Q: The target is a lauroyl/myristoyl acyltransferase from Halobacteroidaceae.

Target sequence: MQKRLKYYIFRFGKWLAKVLPIQVSYYLASGLGNLLFYLVKDRRELGIKNIKLALDYSQEEAYKLTKDVFKELAFKFIEIFRLEKWNKEDFNHRITVEGLDNLEKAYEQGQGIVLFTGHLGNWELLGIYLSWLGYPVNAIAKEQRSDLITEELWQLREIHGAKIFNRKQVKSSFKALLKKELLVILGDQDAHQAGEFVQFFHRLASTPKGPAVLAQKAQSLILPIYMIREGIDNYSLVVEEPLQLTQDASRDERKKVLQKLTTSLEEKIREYPDQWLWLHRRWKTDPSKEDEQ

Starting minibinder: MKEELIRELGMSEEEYEEMKKDFREMMKELIAISPELALEIIDMFKDFFSKVSGKYPKQFDALFKWVYEEYEELKQ

Predicted starting complex, target first:
Amino acid sequence: MQKRLKYYIFRFGKWLAKVLPIQVSYYLASGLGNLLFYLVKDRRELGIKNIKLALDYSQEEAYKLTKDVFKELAFKFIEIFRLEKWNKEDFNHRITVEGLDNLEKAYEQGQGIVLFTGHLGNWELLGIYLSWLGYPVNAIAKEQRSDLITEELWQLREIHGAKIFNRKQVKSSFKALLKKELLVILGDQDAHQAGEFVQFFHRLASTPKGPAVLAQKAQSLILPIYMIREGIDNYSLVVEEPLQLTQDASRDERKKVLQKLTTSLEEKIREYPDQWLWLHRRWKTDPSKEDEQ
Amino acid sequence: MKEELIRELGMSEEEYEEMKKDFREMMKELIAISPELALEIIDMFKDFFSKVSGKYPKQFDALFKWVYEEYEELKQ
């Protein structure tokens, strides 16, 4: 019963987002984001704490930015729900690409690409857009395809041919790179004790090793890439210069690449601070305990 | 009611028919489970929108008049 209730709330909300004019949908999403900011106390307090420590904001400044973060999350859901309505003109007019030659040149090398990104802007649209452009996109999802809502989300991500793997399917992810395809990795969540500690907003943060390890093993390029929301139905795909590791690169060289990628993300967050998912425990893993192993 | 909804939401005839089909399919499934649950979900969304929709009262009014009418028709 509770699973069925959640599903029909999801379906009704999706229907509303599609049927309402975009300006009305965004206005209501802003209201929902504001409401959730007041109701979800633990996530609000986490966001405020993270922002204060990372950006050196006052309590008042962090409070305001956290509210904006909740609104931007609600906007992301509206964008996801309406994506089924996009035609060719929508893709061509609503997304501006910065650094397209970086993507094109990297792909022409024929070595596969690790697309490094974070939970910044509309990361769901990123893979969908690249697959719509005709790139062989592969991505890793944390959740499983285990209920009606997650099934709909996976179908949306695959709508133009992208392949979605569970986080545990490391071999499939590596095979995609060996096939010279693109692999999207979200590298901005805590990787527990198995991660590599790099600086993120002047604090050590456990960071997934995958972008560096997989790219090195496959001799693929690593391309920082972000789908930034510029306004209602308006986006910039930002493609930065590629990074590369030699086959014999050391752990220290891999760590330096992870640091460069994390610094790239940090700089982009500073430009669009309301678009990063501050509502998670990025700095959860204690670096002092790494020395105890 | 159709014409008012199309005008206020800025949709084509084809978009309206697709939207109506999607709504009725979902609502038939939900009513088969419980008409009371279906109404609770509609009421929940109406209540939320009334608190935040002051800028778009015509769109809100047209939409929910149509939604309740479709629900009542399907419930019977």

A: All structures and binding changes here are predictions, not measurements.

Q: The first candidate is L9Y+I33W+I42L+F48V. Binder L9 touches target V19 and P21, I33 target Y8, I42 target F12, and F48 target L32 and L35. Is it a poorer binder?

A: Yes, it is predicted to be far poorer, with no reliable pose. Larger rings may crowd the interface while valine leaves a gap.

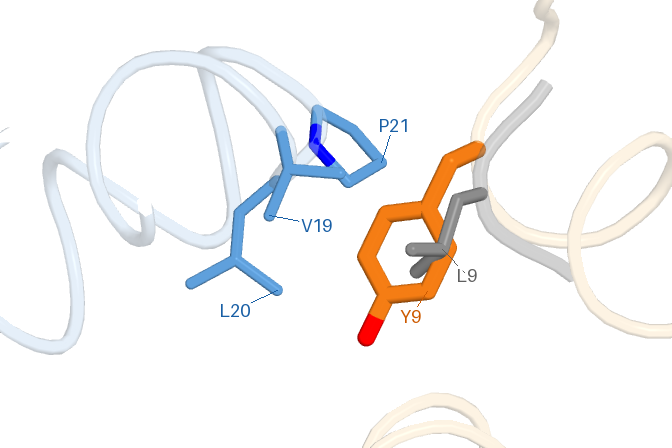
L9Y overlaid on the earlier pose, with the old side chain gray, the new one orange, and target V19, L20 and P21 blue. Here and below, any dashes link polar atoms that lie close in one sampled model; the text goes by what most predictions agree on, which may be fewer bonds.

Q: Binder K20 has no steady contact, and L30 rests against target Y8. What does K20Y+L30E do to engagement?

A: It probably strengthens it, and both edits carry forward. Binder Y20 makes no lasting contact and E30 still meets target Y8. Binder M26 trades target Y8 for W15, F23 leaves target F12, and E29 loses its hydrogen bond to target Y8. These shifts don't explain the gain.

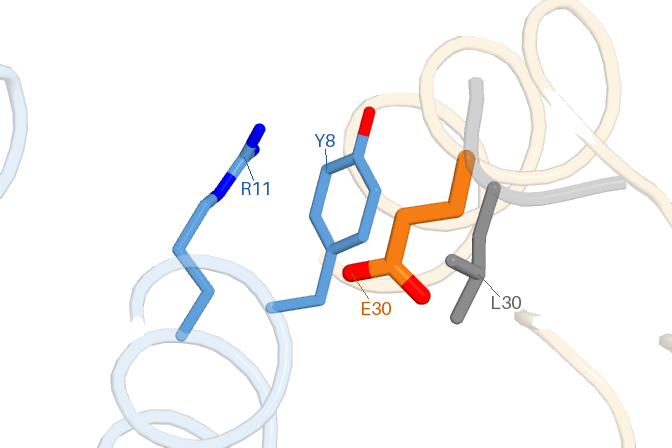
L30E beside target Y8 and R11.

Q: Binder F23 touches target W15, E25 grazes target R11, F49 meets target L20 and L28, and L63 target W15 and L16. Does F23M+E25W+F49M+L63I retain less affinity than the best design so far?

A: Yes, far less is predicted, and its placement is uncertain. Reshaping the cluster around target W15 may be responsible.

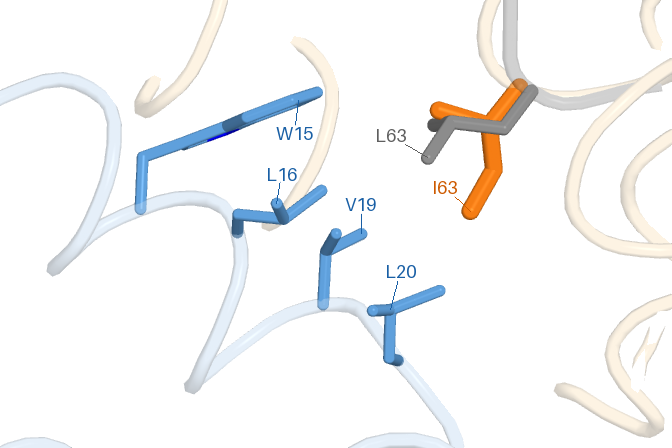
L63I overlaid near target W15, L16, V19 and L20.

Q: Binder F23 and V67 touch target W15, V52 target L28, and Y56 target Q23, V24 and Y27. Gain, loss or no change from F23H+V52A+Y56A+V67E?

A: A large predicted loss, without a dependable pose. Polar groups probably suit the tryptophan's surroundings poorly, and alanines cover less surface.

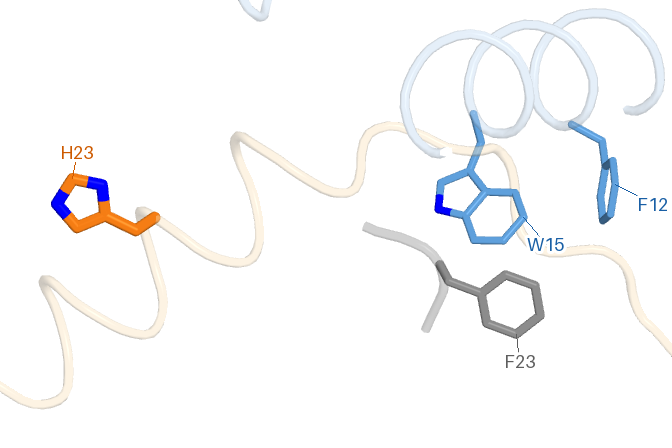
F23H overlaid near target F12 and W15.

Q: Binder L9 touches target P21, M26 target R11, F12 and W15, and F45 target I9, F12, G13 and L16. Binder E29 salt-bridges target R11. Is L9W+M26Q+E29V+F45I a poorer binder?

A: Yes, far poorer in the prediction, with no clear pose. Valine cannot form the salt bridge, and hydrophobic packing may suffer too.

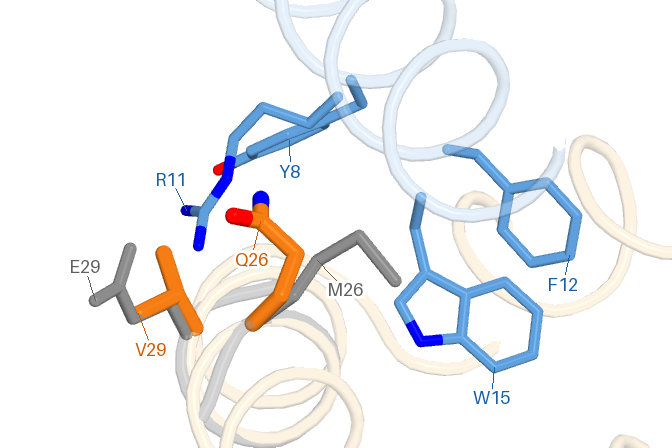
M26Q+E29V overlaid near target Y8, R11, F12 and W15.

Q: Binder F23 lies against target W15, and V52 against target L28. What follows for engagement from F23L+V52Y?

A: Probably much weaker engagement, with no settled placement. Leucine may fit the tryptophan less well, or tyrosine may be too bulky for valine's site.

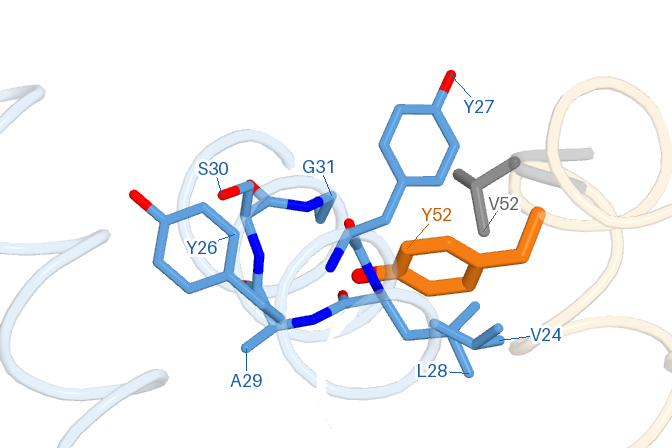
V52Y overlaid near target Y27, L28 and G31.

Q: Binder E30 touches target Y8, while D43 has no regular partner. Does E30L+D43E retain less affinity?

A: No, predicted affinity is about the same, and neither edit is kept. Binder L30 touches target Y8, as M26 does again, and binder E29 regains its hydrogen bond there. This suggests glutamate at binder position 30 does not by itself account for the earlier gain.

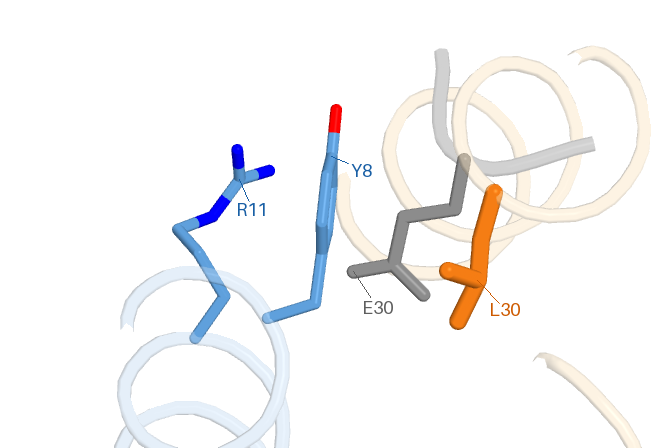
E30L beside target Y8 and R11.

Q: Binder M11 grazes target V19, E29 pairs with target R11, L37 brushes target L5, and V52 contacts target L28. Gain, loss or no change from M11L+E29Q+L37T+V52L?

A: A large computed loss, with no trustworthy pose. Neutral glutamine gives up the salt bridge, which may contribute.

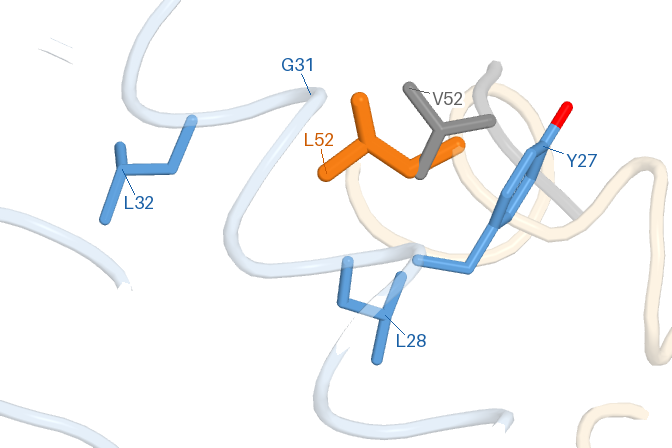
V52L overlaid near target Y27, L28, G31 and L32.

Q: Binder F23 meets target W15, E25 skims target R11, E30 touches target Y8, and V52 target L28. Is F23L+E25Q+E30L+V52Y a poorer binder?

A: Yes, it is modelled as far poorer. Binder L23, Q25 and L30 keep those partners, while Y52 shifts to target G31. Binder M26 and E29 regain target Y8, but binder M27 and I42 lose target F12. Both candidates containing F23L+V52Y fare badly, which implicates the pair without separating them.

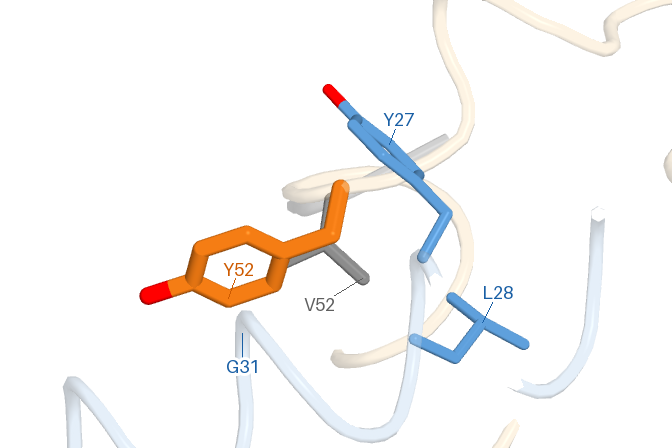
V52Y beside target Y27, L28 and G31.

Q: Binder A32 has no stable contact, and M44 lies against target I9. What is expected of A32E+M44I for engagement?

A: Probably much weaker engagement, and the pose is unresolved. Branched isoleucine may fit less well than flexible methionine, though the added charge could also matter.

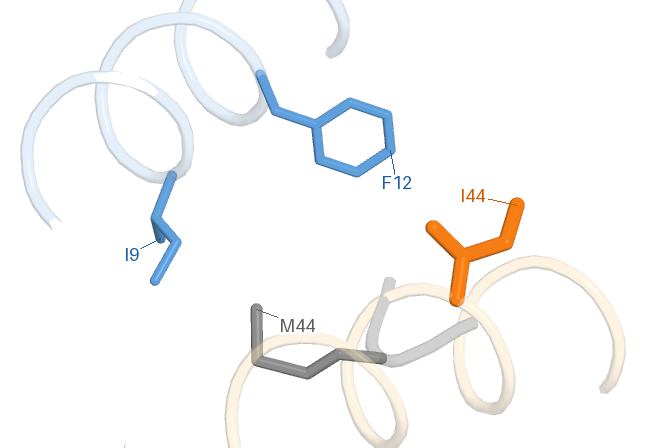
M44I beside target I9 and F12.

Q: Binder L9 touches target P21, E29 pairs with target R11, L37 grazes target L5, and M44 meets target I9. Does L9V+E29Q+L37V+M44I retain less affinity?

A: Yes, far less is expected, with no convincing pose. E29Q and M44I both recur from weaker candidates, but neither appears alone.

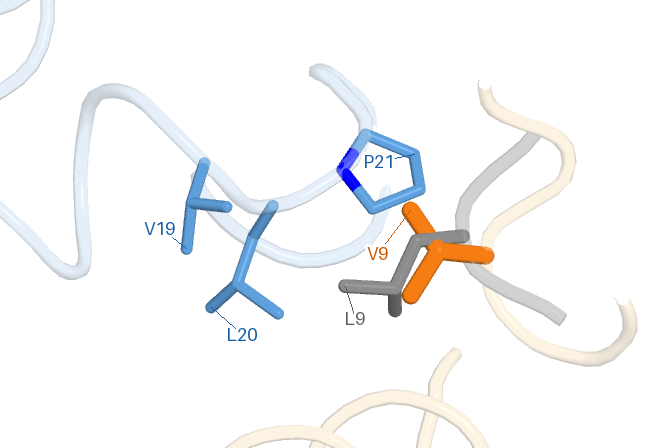
L9V overlaid near target V19, L20 and P21.

Q: Binder F23 and V67 contact target W15, E30 target Y8, and I41 target L5, Y8, I9 and F12. Gain, loss or no change from F23L+E30L+I41V+V67I?

A: A large predicted loss, without a reliable placement. Every candidate replacing binder F23 fares badly, so its ring may matter, although other edits always accompany the replacement.

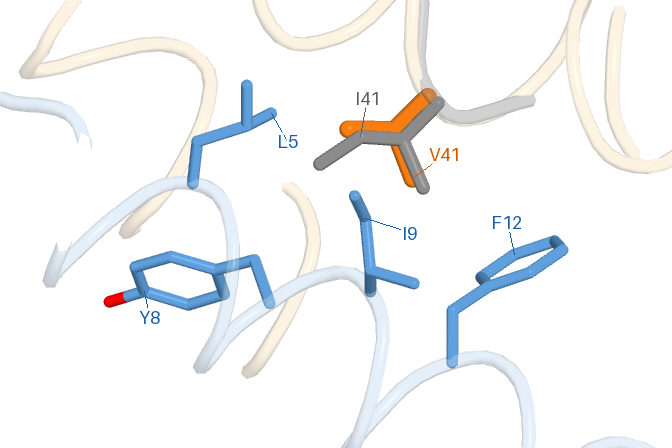
I41V beside target L5, Y8, I9 and F12.

Q: Binder I33 touches target Y8, I41 target L5, Y8, I9 and F12, and F49 target L20 and L28. Binder S53 has no steady partner. Is I33E+I41V+F49A+S53A a poorer binder?

A: No, it is predicted to bind better and becomes the best design so far. Binder E33 lies against target R4, salt-bridges it and hydrogen-bonds to target Y8. Binder V41 loses only target L5, A49 has no lasting contact, and A53 brushes target Y27.

Elsewhere, binder E30 gains a salt bridge to target R11, L37 reaches target R4, and F60 meets target L20, while binder M27 leaves target F12. The new charge pairs plausibly help, and binder F60 may compensate for the missing ring, but no single edit can take the credit.

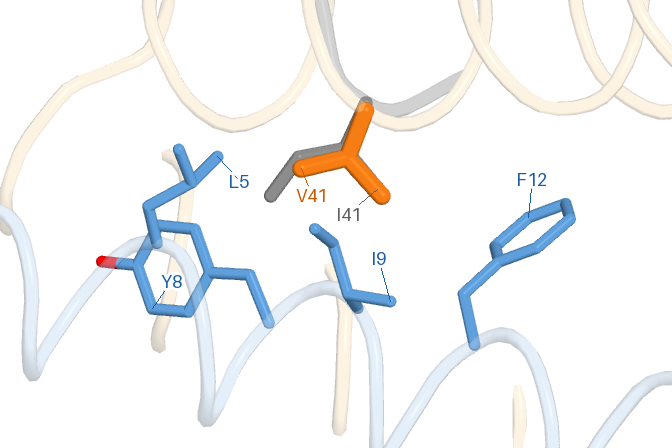
I41V among target L5, Y8, I9 and F12.

Q: Binder M26 spans target R11, F12 and W15, and M44 touches target I9. What does M26V+M44L mean for engagement?

A: Probably much weaker engagement, so these edits are dropped. Binder V26 reaches only target R11, L44 keeps target I9, and L63 loses target L16. Valine seems too short to reach the aromatic rings, though M44L may contribute.

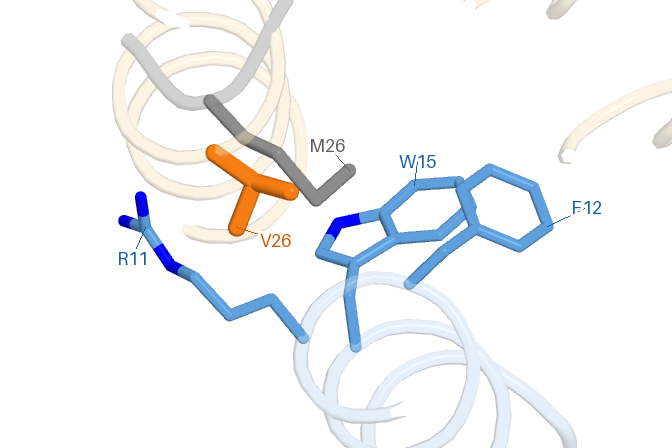
M26V beside target R11, F12 and W15.

Q: Which design is best overall?

A: The one carrying K20Y+L30E+I33E+I41V+F49A+S53A. It is predicted to bind far better than the start, with a confidently modelled interface.

Its sequence: MKEELIRELGMSEEEYEEMYKDFREMMKEEIAESPELALEVIDMFKDFASKVAGKYPKQFDALFKWVYEEYEELKQ

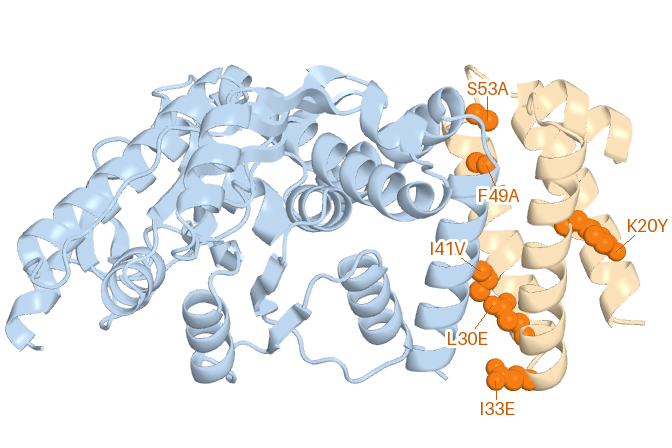
The final complex, with the target pale blue, the binder pale orange, and side chains changed from the start as orange spheres.

Q: What does this target want from a binder?

A: The predictions favor a hydrophobic face edged with acidic side chains. In the binder, aromatic F23 and W66, long M19 and M26, and aliphatic L63 and V67 surround target W15. Nonpolar binder V41, I42, M44 and F45 cover the patch around target I9 and F12. Binder F48, Y56 and F60, with compact V52, line the target from L20 to L35. At the edge, binder E29 and E30 pair with target R11, E33 with target R4, and D22 with target K18.

They tolerate smaller residues at binder positions 41 and 49, at least alongside I33E and S53A. They disfavor combinations that replace binder L9, F23, M26, M44 or V52, or remove the charge of binder E29. Because the edits come in groups, each position's preference remains an inference.